Study questions on a minibinder for AmmeMemoRadiSam system protein A

The target is AmmeMemoRadiSam system protein A from Aliikangiella; the sequence shown may be only one domain of it.

Target sequence: MPFTKLTQKDKQIILQTARHAIQYGLTYSKAPILELNSYSETLQQIGACFVTLKETNQLRGCIGGLEAKQPLIQDVADHAFAAAFKDPRFPKVNPIEEPMIHISVSILMPAEAMTFSSEADCLNQLVPGEDGLVLRYNGFKATFLPTVWEQLPEPQSFINHLKKKAGLSESFWSDEIEISRYKTINID

Starting binder sequence: DDFDFFIFEFDGWTIVRFRDEDDDTVYIALRRDQQRRYRDRDGDILIFRVDRNGNFRVERIRR

In silico complex, binder last:
């Protein structure tokens, strides 16, 4: 399992790197390209994350990805920059507000394809509060992070809303639906 | 064919992420009962929509 050796120092470096990427973006309008060999082996592992920004306990930006295609620490920098400057919900972060922003990072553990004989079988396997899900169907890929369970604690409701994000009705089920589950490591 | 859309939700927002024809990353954000338009390189219009029930849809309108 990747990231099982993530130390407290690694977590501090993750948050510091996210802040650095925002500060760098204020000057250069792009994410920094990090010197990877200066980071621990754990932080250099291929990983995926979501970066969440809050200001005065309110959402200020949240961007991430599912695909583990680059070293985790560079993915943190890229998504911190994107959350601060490319999130279409909010204006770009400015220099006055930057120190006021609270940063958190969710590291996505590798997703595992689920095997099920029916929707009911799929629901019975879910672990509320722990499982993030990815649903793939017909060219759409939708995800709910584990935190969504706080608003949708019942498995049927969780799946129904996830189907809606993939453009499916609540009554729709097909053998072509692919579902994977993942856990997160949350750093704030 | 069409773009490969990645959809996620946070704090009542639906976020759509995809790479356009120039390999640039595009983010579209929608609340319930909203739509957004995106024009591709060929002049076609993509309409991204979330209805009042939270259903996400994309429709391509050819020019």
């Amino acid at each position: 399992m990747p990231f099982t050796k993530l130390t407290q120092k690694d977590k501090q470096i993750i948050l510091q790197t996210a802040r650095h990427a925002i500060q760098y973006g204020l000057t250069y309008s792009k994410a920094p390209i990090l010197e990877l060999n200066s980071y621990s082996e754990t932080l250099q592992q291929i990983g995926a994350c979501f970066v969440t920004l809050k200001e005065t306990n309110q959402l200020r930006g949240c961007i991430g990805g599912l695909e583990a295609k680059q070293p985790l620490i560079q993915d943190v920098a890229d998504h911190a920059f994107a959350a601060a400057f490319k999130d279409p919900r909010f204006p770009k972060v400015n220099p006055i507000e930057e120190p006021m922003i609270h940063i958190s990072v969710s590291i996505l553990m590798p997703a595992e394809a689920m095997t099920f004989s029916s929707e009911a079988d799929c629901l019975n396997q879910l672990v509320p509060g722990e499982d993030g899900l990815v649903l793939r169907y017909n060219g759409f890929k939708a995800t709910f992070l584990p935190t969504v369970w706080e608003q949708l604690p019942e498995p049927q409701s969780f799946i129904n809303h996830l189907k809606k994000k993939a453009g499916l009705s609540e009554s729709f089920w097909s053998d072509e639906i692919e579902i994977s589950r993942y856990k997160t490591i949350n750093i704030d | 064919d069409d773009f490969d859309f990645f959809i996620f939700e946070f704090d009542g927002w639906t976020i759509v992420r995809f790479r356009d024809e120039d390999d640039d990353t595009v983010y579209i954000a929608l609340r319930r009962d909203q739509q957004r338009r995106y024009r591709d390189r060929d002049g076609d219009i993509l309409i991204f929509r979330v209805d009042r029930n939270g259903n996400f849809r994309v429709e391509r309108i050819r020019r």

Every structure and every binding effect described here is inferred by computation; none has been observed in an experiment.

Is binding impaired by p.Phe6Val and p.Ala29Ser, introduced together into the starting binder?

Prediction: yes, impaired. In the starting binder, Phe6 on the first strand lies against the target's Phe50, Leu66, Lys141 and Thr143, while Ala29 on the third strand touches the target's Pro88 and Arg89. The variant has no reliably modelled pose, so its new contacts can't be read. A plausible reason is that valine offers less surface than phenylalanine to this largely nonpolar patch, but the two changes aren't separated. The starting binder remains the running best.

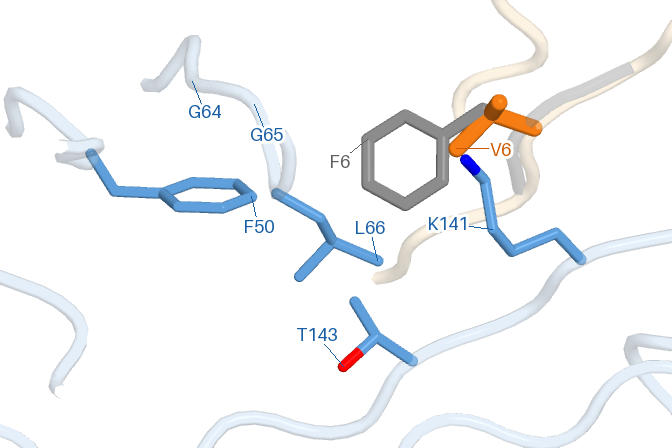
Close-up of p.Phe6Val laid onto the earlier design's pose, with the old side chain in gray, the new one in orange and the target's Phe50, Gly64, Gly65, Leu66, Lys141 and Thr143 in blue. Throughout, dashed lines are the polar contacts of just the one model drawn; a bond that most other predictions lack is treated as absent in the text.

Can p.Arg17Gln together with p.Asn55Leu be regarded as beneficial for engagement of the target?

Prediction: yes, strongly beneficial. Position 17, on the second strand, makes only slight contact with the target before and after: Arg17 grazes Gly64 and Gly65, Gln17 just Gly64. Position 55, on the sixth strand, changes more. Asn55 touches the target's Lys164, whereas Leu55 also reaches Gly167 and Leu168. Leucine probably suits Leu168 because both are nonpolar, though the pair doesn't show how much each change contributes. Both are carried forward in the new running best.

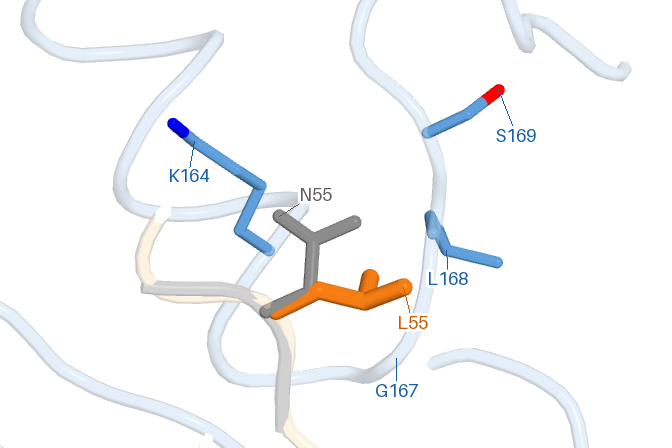
Close-up of p.Asn55Leu with the target's Lys164, Gly167, Leu168 and Ser169.

Assume p.Trp13Tyr were introduced. Is binding to the target predicted to drop?

Prediction: no, it's predicted to stay about level. Residue 13 sits on the binder's second strand, and its contact is the target's Arg89 in both versions. Tyrosine is smaller than tryptophan but still aromatic, and a flat ring of either kind can lie against an arginine, which may be why little changes. The running best keeps Trp13.

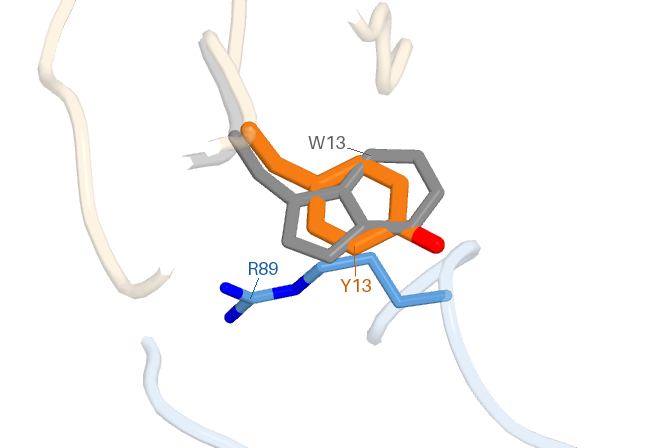
Close-up of p.Trp13Tyr with the target's Arg89.

Is binding impaired by p.Ile15Trp and p.Phe56His?

Prediction: yes, severely impaired. Before the changes, Ile15 on the second strand touches the target's Arg89. Phe56 on the sixth strand covers Phe140 and Lys165, and its backbone pairs with that of Lys164. Afterwards the modelled pose is too uncertain to say which contacts survive. Histidine is more polar than phenylalanine, so it may be a poorer partner for Phe140, but Ile15Trp could equally be at fault. Neither change is kept.

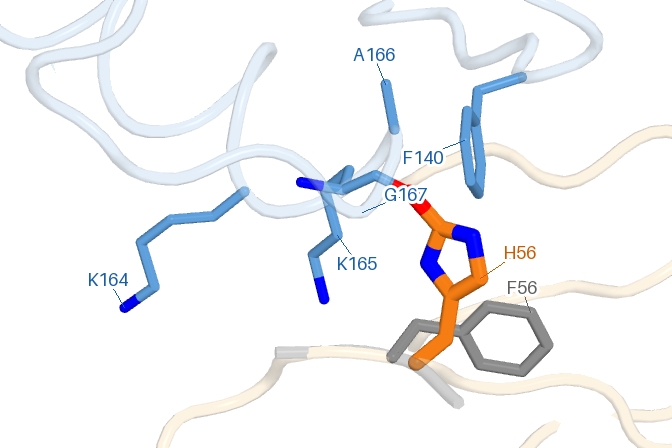
Close-up of p.Phe56His with the target's Phe140, Lys164, Lys165, Ala166 and Gly167.

Can p.Trp13Glu together with p.Tyr27Phe be regarded as beneficial for engagement of the target?

Prediction: no, the pair is highly detrimental. Glu13 still touches the target's Arg89. On the third strand, Phe27 keeps Tyr27's contacts with Ile63, Lys86 and Pro88 and adds Ala82. Elsewhere, the binder's Ile7 loses Phe140, and Gly54 loses its backbone hydrogen bond to Lys165. Glutamate's charge should attract Arg89, yet it gives up the broad aromatic surface of tryptophan, which may matter more. These contacts alone don't account for so large a fall, and the running best is unchanged.

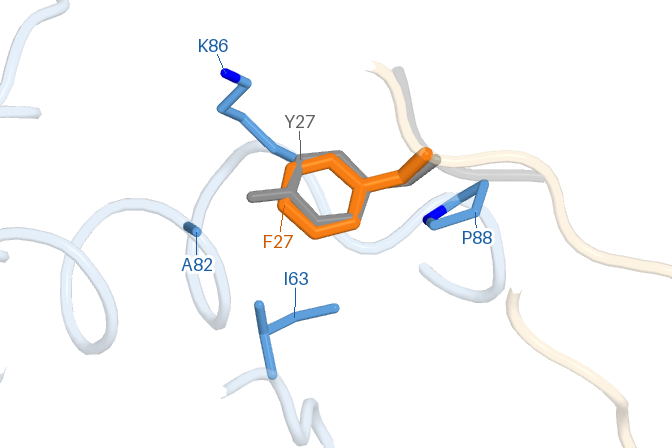
Close-up of p.Tyr27Phe with the target's Ile63, Ala82, Lys86 and Pro88.

Assume p.Phe10Trp were introduced. Is binding to the target predicted to drop?

Prediction: yes, predicted to drop. Phe10, on the first strand, touches the target's Leu59 and Cys62, and its backbone hydrogen-bonds to Arg89. Trp10 keeps all of this and adds Leu145 and Thr147. More contacts don't bring a better prediction here; perhaps the bulkier ring is a tight fit, though the contact list doesn't prove it. Phe10 stays in the running best.

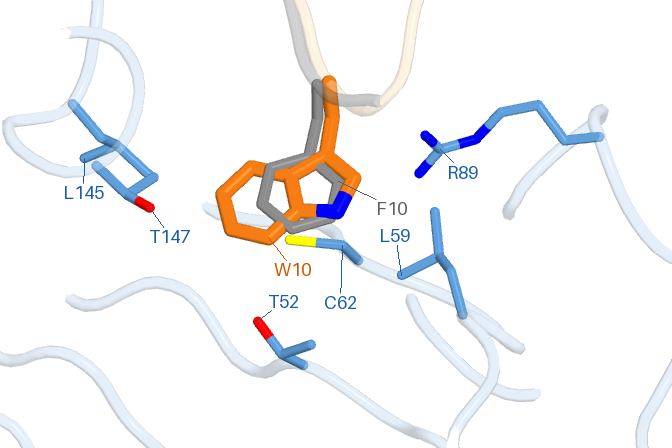
Close-up of p.Phe10Trp with the target's Thr52, Leu59, Cys62, Arg89, Leu145 and Thr147.

Is binding impaired by p.Phe56Tyr?

Prediction: yes, impaired. The residue's own contacts look the same: the ring still covers the target's Phe140 and Lys165, and the backbone still pairs with Lys164. Around it, Thr14 gains contact with Lys165, Phe5 loses both Phe140 and its backbone pairing with Lys141, and Ile7 loses Phe140. The added hydroxyl makes the ring more polar, which may suit Phe140 less well, but the contacts don't settle the matter. The running best keeps Phe56.

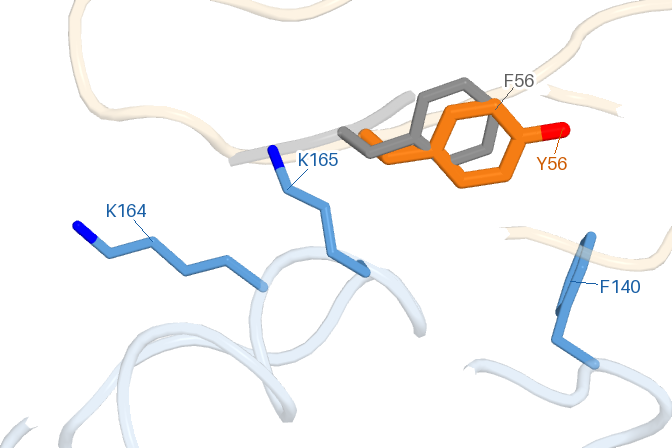
Close-up of p.Phe56Tyr with the target's Phe140, Lys164 and Lys165.

Can p.Gln17Glu be regarded as beneficial for engagement of the target?

Prediction: no, it is detrimental. Glu17, like Gln17, makes only a glancing contact with the target's Gly64. The one other recorded difference is that the binder's Gly54 loses its backbone hydrogen bond to Lys165. Glutamate is close to glutamine in size but negatively charged, and it gains no basic partner here, so the charge may be a cost without a return. Gln17 stays.

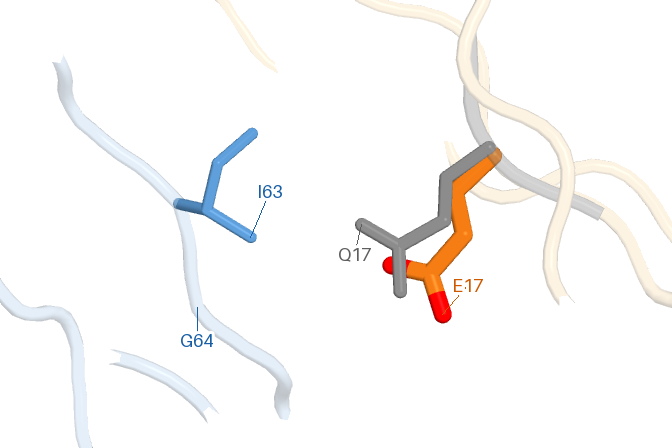
Close-up of p.Gln17Glu with the target's Ile63 and Gly64.

Assume p.Phe6Trp and p.Arg32Leu were introduced. Is binding to the target predicted to drop?

Prediction: no, it's predicted to rise. Phe6 touches the target's Phe50, Leu66, Lys141 and Thr143. Trp6 gives up Phe50 but adds Glu67 and Val134, and it hydrogen-bonds to Glu67. In a loop, Arg32 sits near the like-charged Lys164; Leu32 has no lasting target contact. The binder's Asp4 gains a salt bridge with Lys141 despite lying near Glu67, and Phe8 gains Leu66. Against that, Phe5 loses Phe140 and its backbone pairing with Lys141, and Ile7 loses Phe140. Tryptophan's ability to both pack and hydrogen-bond may help, but credit is shared. Both changes enter the new running best.

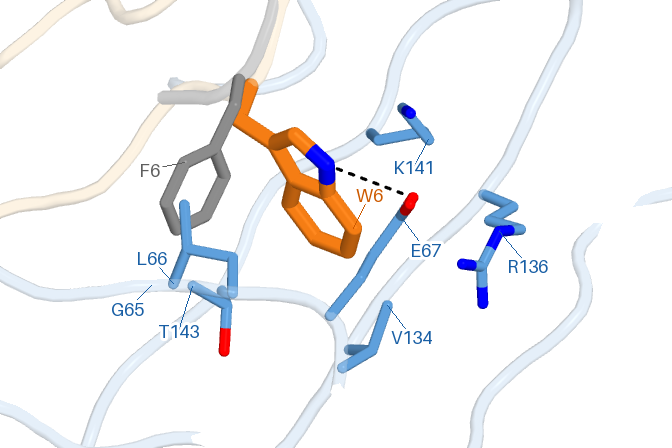
Close-up of p.Phe6Trp with the target's Gly65, Leu66, Glu67, Val134, Arg136, Lys141 and Thr143.

Is binding impaired by p.Asp4Glu and p.Phe5Tyr?

Prediction: yes, severely impaired. Both residues sit in the loop before the first strand. Glu4 keeps the salt bridge with the target's Lys141, touches it more fully and remains near the like-charged Glu67. Tyr5 grazes Lys141 just as Phe5 does. Nearby, Ile7 gains Ala142, while Trp6 loses Thr143 and Phe8 loses Leu66. Glutamate's longer side chain may disturb these neighbors, but the contact changes look too small to explain the size of the fall. Asp4 and Phe5 remain.

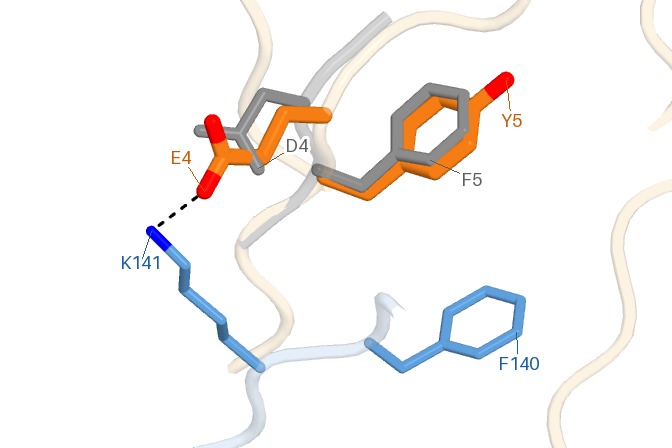
Close-up of p.Asp4Glu and p.Phe5Tyr with the target's Phe140 and Lys141.

Can p.Ile7Leu together with p.Thr14Asp be regarded as beneficial for engagement of the target?

Prediction: no, the pair is highly detrimental. On the first strand, Leu7 keeps contact with the target's Lys165 and backbone pairing with Thr143, gains Ala142, but loses its backbone pairing with Lys141. On the second strand, Asp14 replaces Thr14's hydrogen bond to Lys165 with a salt bridge. Trp6 and Phe8 both lose Thr143, and Glu9 loses its packing against Lys165. Because Glu9 already serves that lysine, a second acid may crowd it with negative charge. The pair doesn't say which change does the harm, and neither is kept.

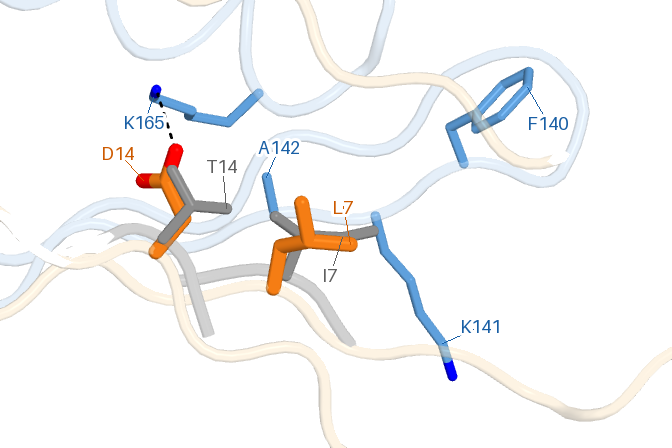
Close-up of p.Ile7Leu and p.Thr14Asp with the target's Phe140, Lys141, Ala142 and Lys165.

Assume p.Trp6Phe and p.Phe56Leu were introduced. Is binding to the target predicted to drop?

Prediction: yes, predicted to drop. Phe6 regains the target's Phe50 and adds Gly65, but loses Val134 and Glu67, including the hydrogen bond. Leu56 keeps every contact of Phe56. Phe5 recovers Phe140 and its backbone pairing with Lys141, and Ile7 gains Ala142, yet Asp4 loses its salt bridge with Lys141 and Phe8 loses Leu66. Phenylalanine's side chain can't hydrogen-bond to Glu67 as tryptophan's does, which may contribute, though Phe56Leu may too. The running best keeps Trp6 and Phe56.

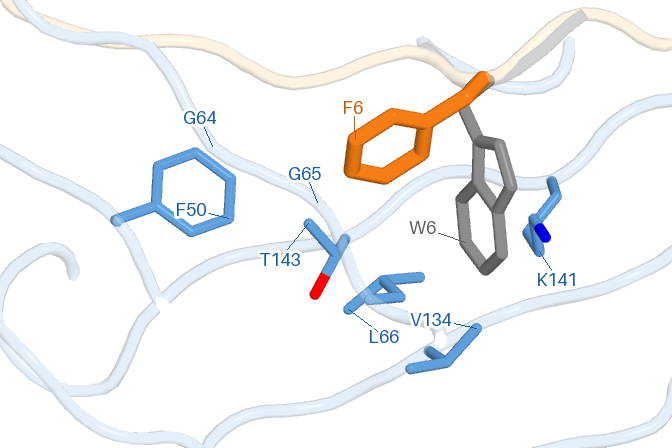
Close-up of p.Trp6Phe with the target's Phe50, Gly64, Gly65, Leu66, Val134, Lys141 and Thr143.

Is binding impaired by p.Phe8Leu?

Prediction: not at all; it's enhanced. Residue 8 is on the first strand, and both phenylalanine and leucine touch the target's Phe50, Leu66 and Thr143. The contact list therefore doesn't explain the gain. Leucine is smaller yet still nonpolar, so it may fill the same space with less strain. As a single change, it earns the predicted improvement by itself, and Leu8 joins the running best.

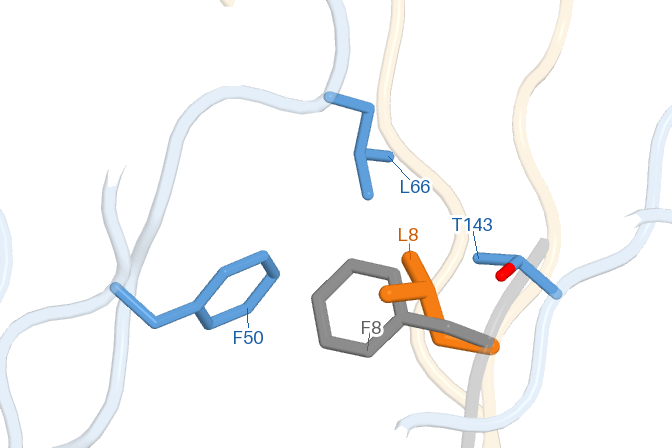
Close-up of p.Phe8Leu with the target's Phe50, Leu66 and Thr143.

Can p.Phe5Leu together with p.Phe10Val be regarded as beneficial for engagement of the target?

Prediction: no, the pair is inconsequential, leaving binding about level. Leu5 grazes the target's Lys141 as Phe5 does. Phe10 touches Phe50, Cys62 and Leu145; Val10 keeps only Cys62 of these, but adds Arg89 and a backbone hydrogen bond to it. Gly54 loses its backbone hydrogen bond to Lys165. Valine is still nonpolar, which may be enough beside Cys62, although two opposing effects could also cancel. The running best doesn't change.

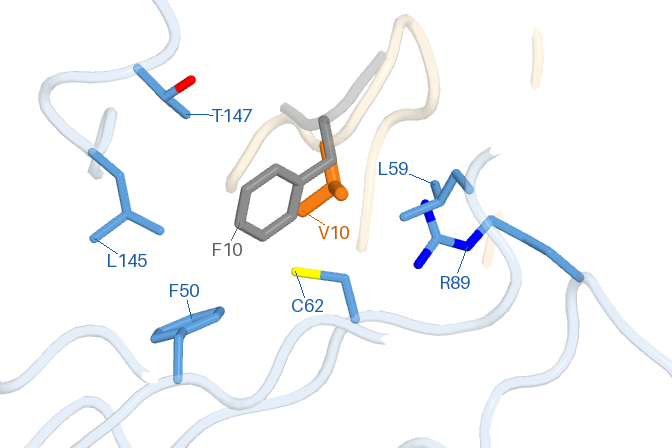
Close-up of p.Phe10Val with the target's Phe50, Leu59, Cys62, Arg89, Leu145 and Thr147.

Assume p.Trp6Phe and p.Leu55Asp were introduced. Is binding to the target predicted to drop?

Prediction: yes, predicted to drop sharply. Trp6 starts out against the target's Leu66, Glu67, Val134, Lys141 and Thr143, with its hydrogen bond to Glu67, and Leu55 against Lys164, Gly167 and Leu168. The variant's placement is too uncertain to list what replaces them. Aspartate is charged and so a poor substitute for leucine beside Leu168, which may be part of the cause, but the changes come as a pair. Trp6 and Leu55 stay.

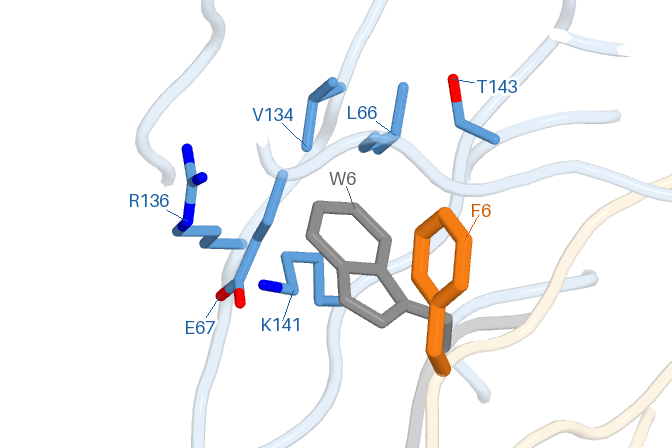
Close-up of p.Trp6Phe with the target's Leu66, Glu67, Val134, Arg136, Lys141 and Thr143.

Is binding impaired by p.Thr14Asp, this time on its own?

Prediction: yes, severely impaired. Asp14 still packs against the target's Lys165 and exchanges Thr14's hydrogen bond for a salt bridge. Phe5 gains Phe140, Phe10 gains a backbone hydrogen bond to Arg89, and Arg19 comes near the like-charged Lys69. On paper the contacts hardly look worse. The likeliest inference is again that Glu9 and Asp14 put two negative charges at one lysine. Thr14 is retained.

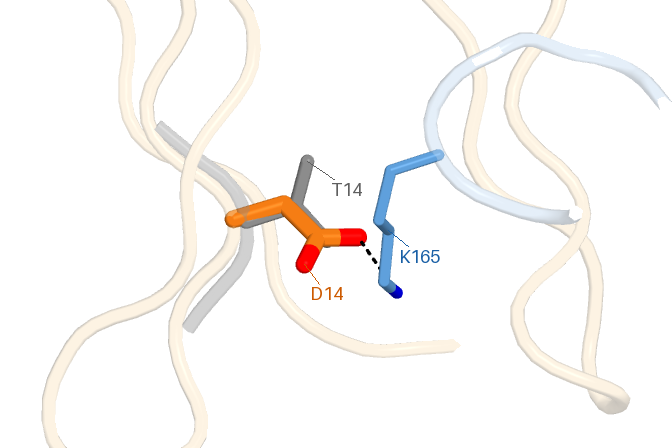
Close-up of p.Thr14Asp with the target's Lys165.

Can p.Ala29Leu together with p.Leu55Asp be regarded as beneficial for engagement of the target?

Prediction: no, the pair is highly detrimental. Leu29 holds the same target residues as Ala29, Pro88 and Arg89. Asp55 is left grazing Lys164, with Gly167 and Leu168 lost. Further off, Ile15 loses Arg89, Tyr27 loses Pro88 and Phe56 loses Phe140. Exchanging a nonpolar side chain for a charged one at position 55 fits the lost contact with Leu168, but Ala29Leu can't be cleared of blame. The running best keeps Ala29 and Leu55.

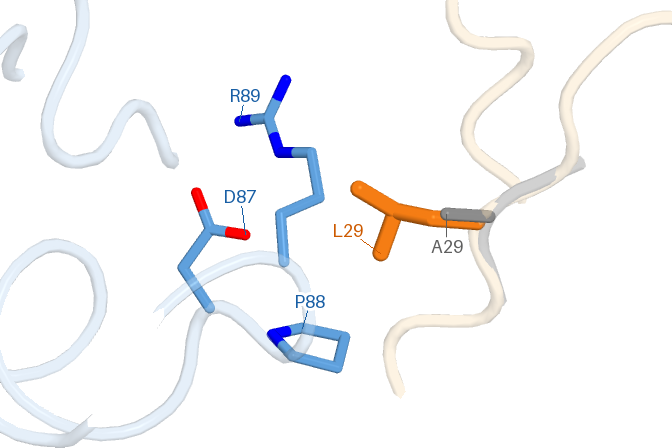
Close-up of p.Ala29Leu with the target's Asp87, Pro88 and Arg89.

Assume p.Trp6Ile were introduced. Is binding to the target predicted to drop?

Prediction: yes, predicted to drop sharply. Ile6 keeps the target's Leu66 and Lys141 but loses Val134, Thr143 and Glu67, along with the hydrogen bond. Ile7 gains Ala142, and Arg19 comes near the like-charged Lys69. Leu8 loses Leu66, Ala29 loses Arg89 and Leu55 loses Lys164. Isoleucine is smaller and has no polar group to hydrogen-bond with Glu67, a reasonable explanation for a change made alone. Trp6 stays.

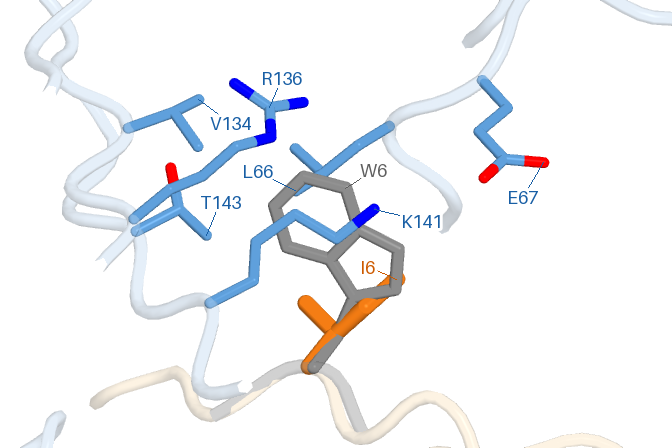
Close-up of p.Trp6Ile with the target's Leu66, Glu67, Val134, Arg136, Lys141 and Thr143.

The overall best is the running best that carries Trp6, Leu8, Gln17, Leu32 and Leu55, and it is predicted to bind far better than the starting binder.

Final binder sequence: DDFDFWILEFDGWTIVQFRDEDDDTVYIALRLDQQRRYRDRDGDILIFRVDRNGLFRVERIRR

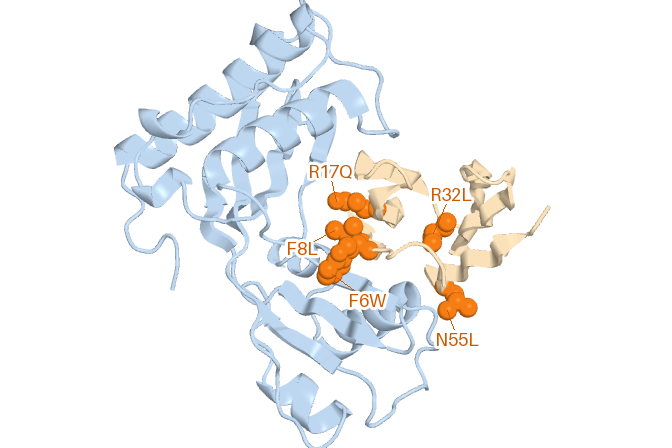
The whole final complex, with the target in pale blue, the binder in pale orange and the side chains that differ from the start as orange spheres.

What does this target want from a binder? At position 6, the predictions favor tryptophan, which packs along Leu66, Val134 and Lys141 and hydrogen-bonds to Glu67. Isoleucine alone is far worse, and phenylalanine does poorly in both pairs that carry it. At position 8, leucine is favored over phenylalanine. At position 55, a nonpolar leucine reaching Leu168 looks best, with aspartate poor in two pairs, though never tested alone.

Around Lys165, the predictions favor one acid, Glu9, beside an uncharged Thr14; adding aspartate at 14 is costly even though it forms a salt bridge. Phe56 is best left alone: tyrosine is worse by itself, while leucine and histidine were tried only in losing pairs. Position 17 favors neutral glutamine over glutamate. Position 10 disfavors tryptophan but may accept valine. Position 13 accepts either tryptophan or tyrosine against Arg89, and glutamate there is doubtful.

The general lesson is to match nonpolar patches with well-fitting nonpolar side chains, to add charge sparingly even near lysines, and not to assume that more contacts mean better predicted binding.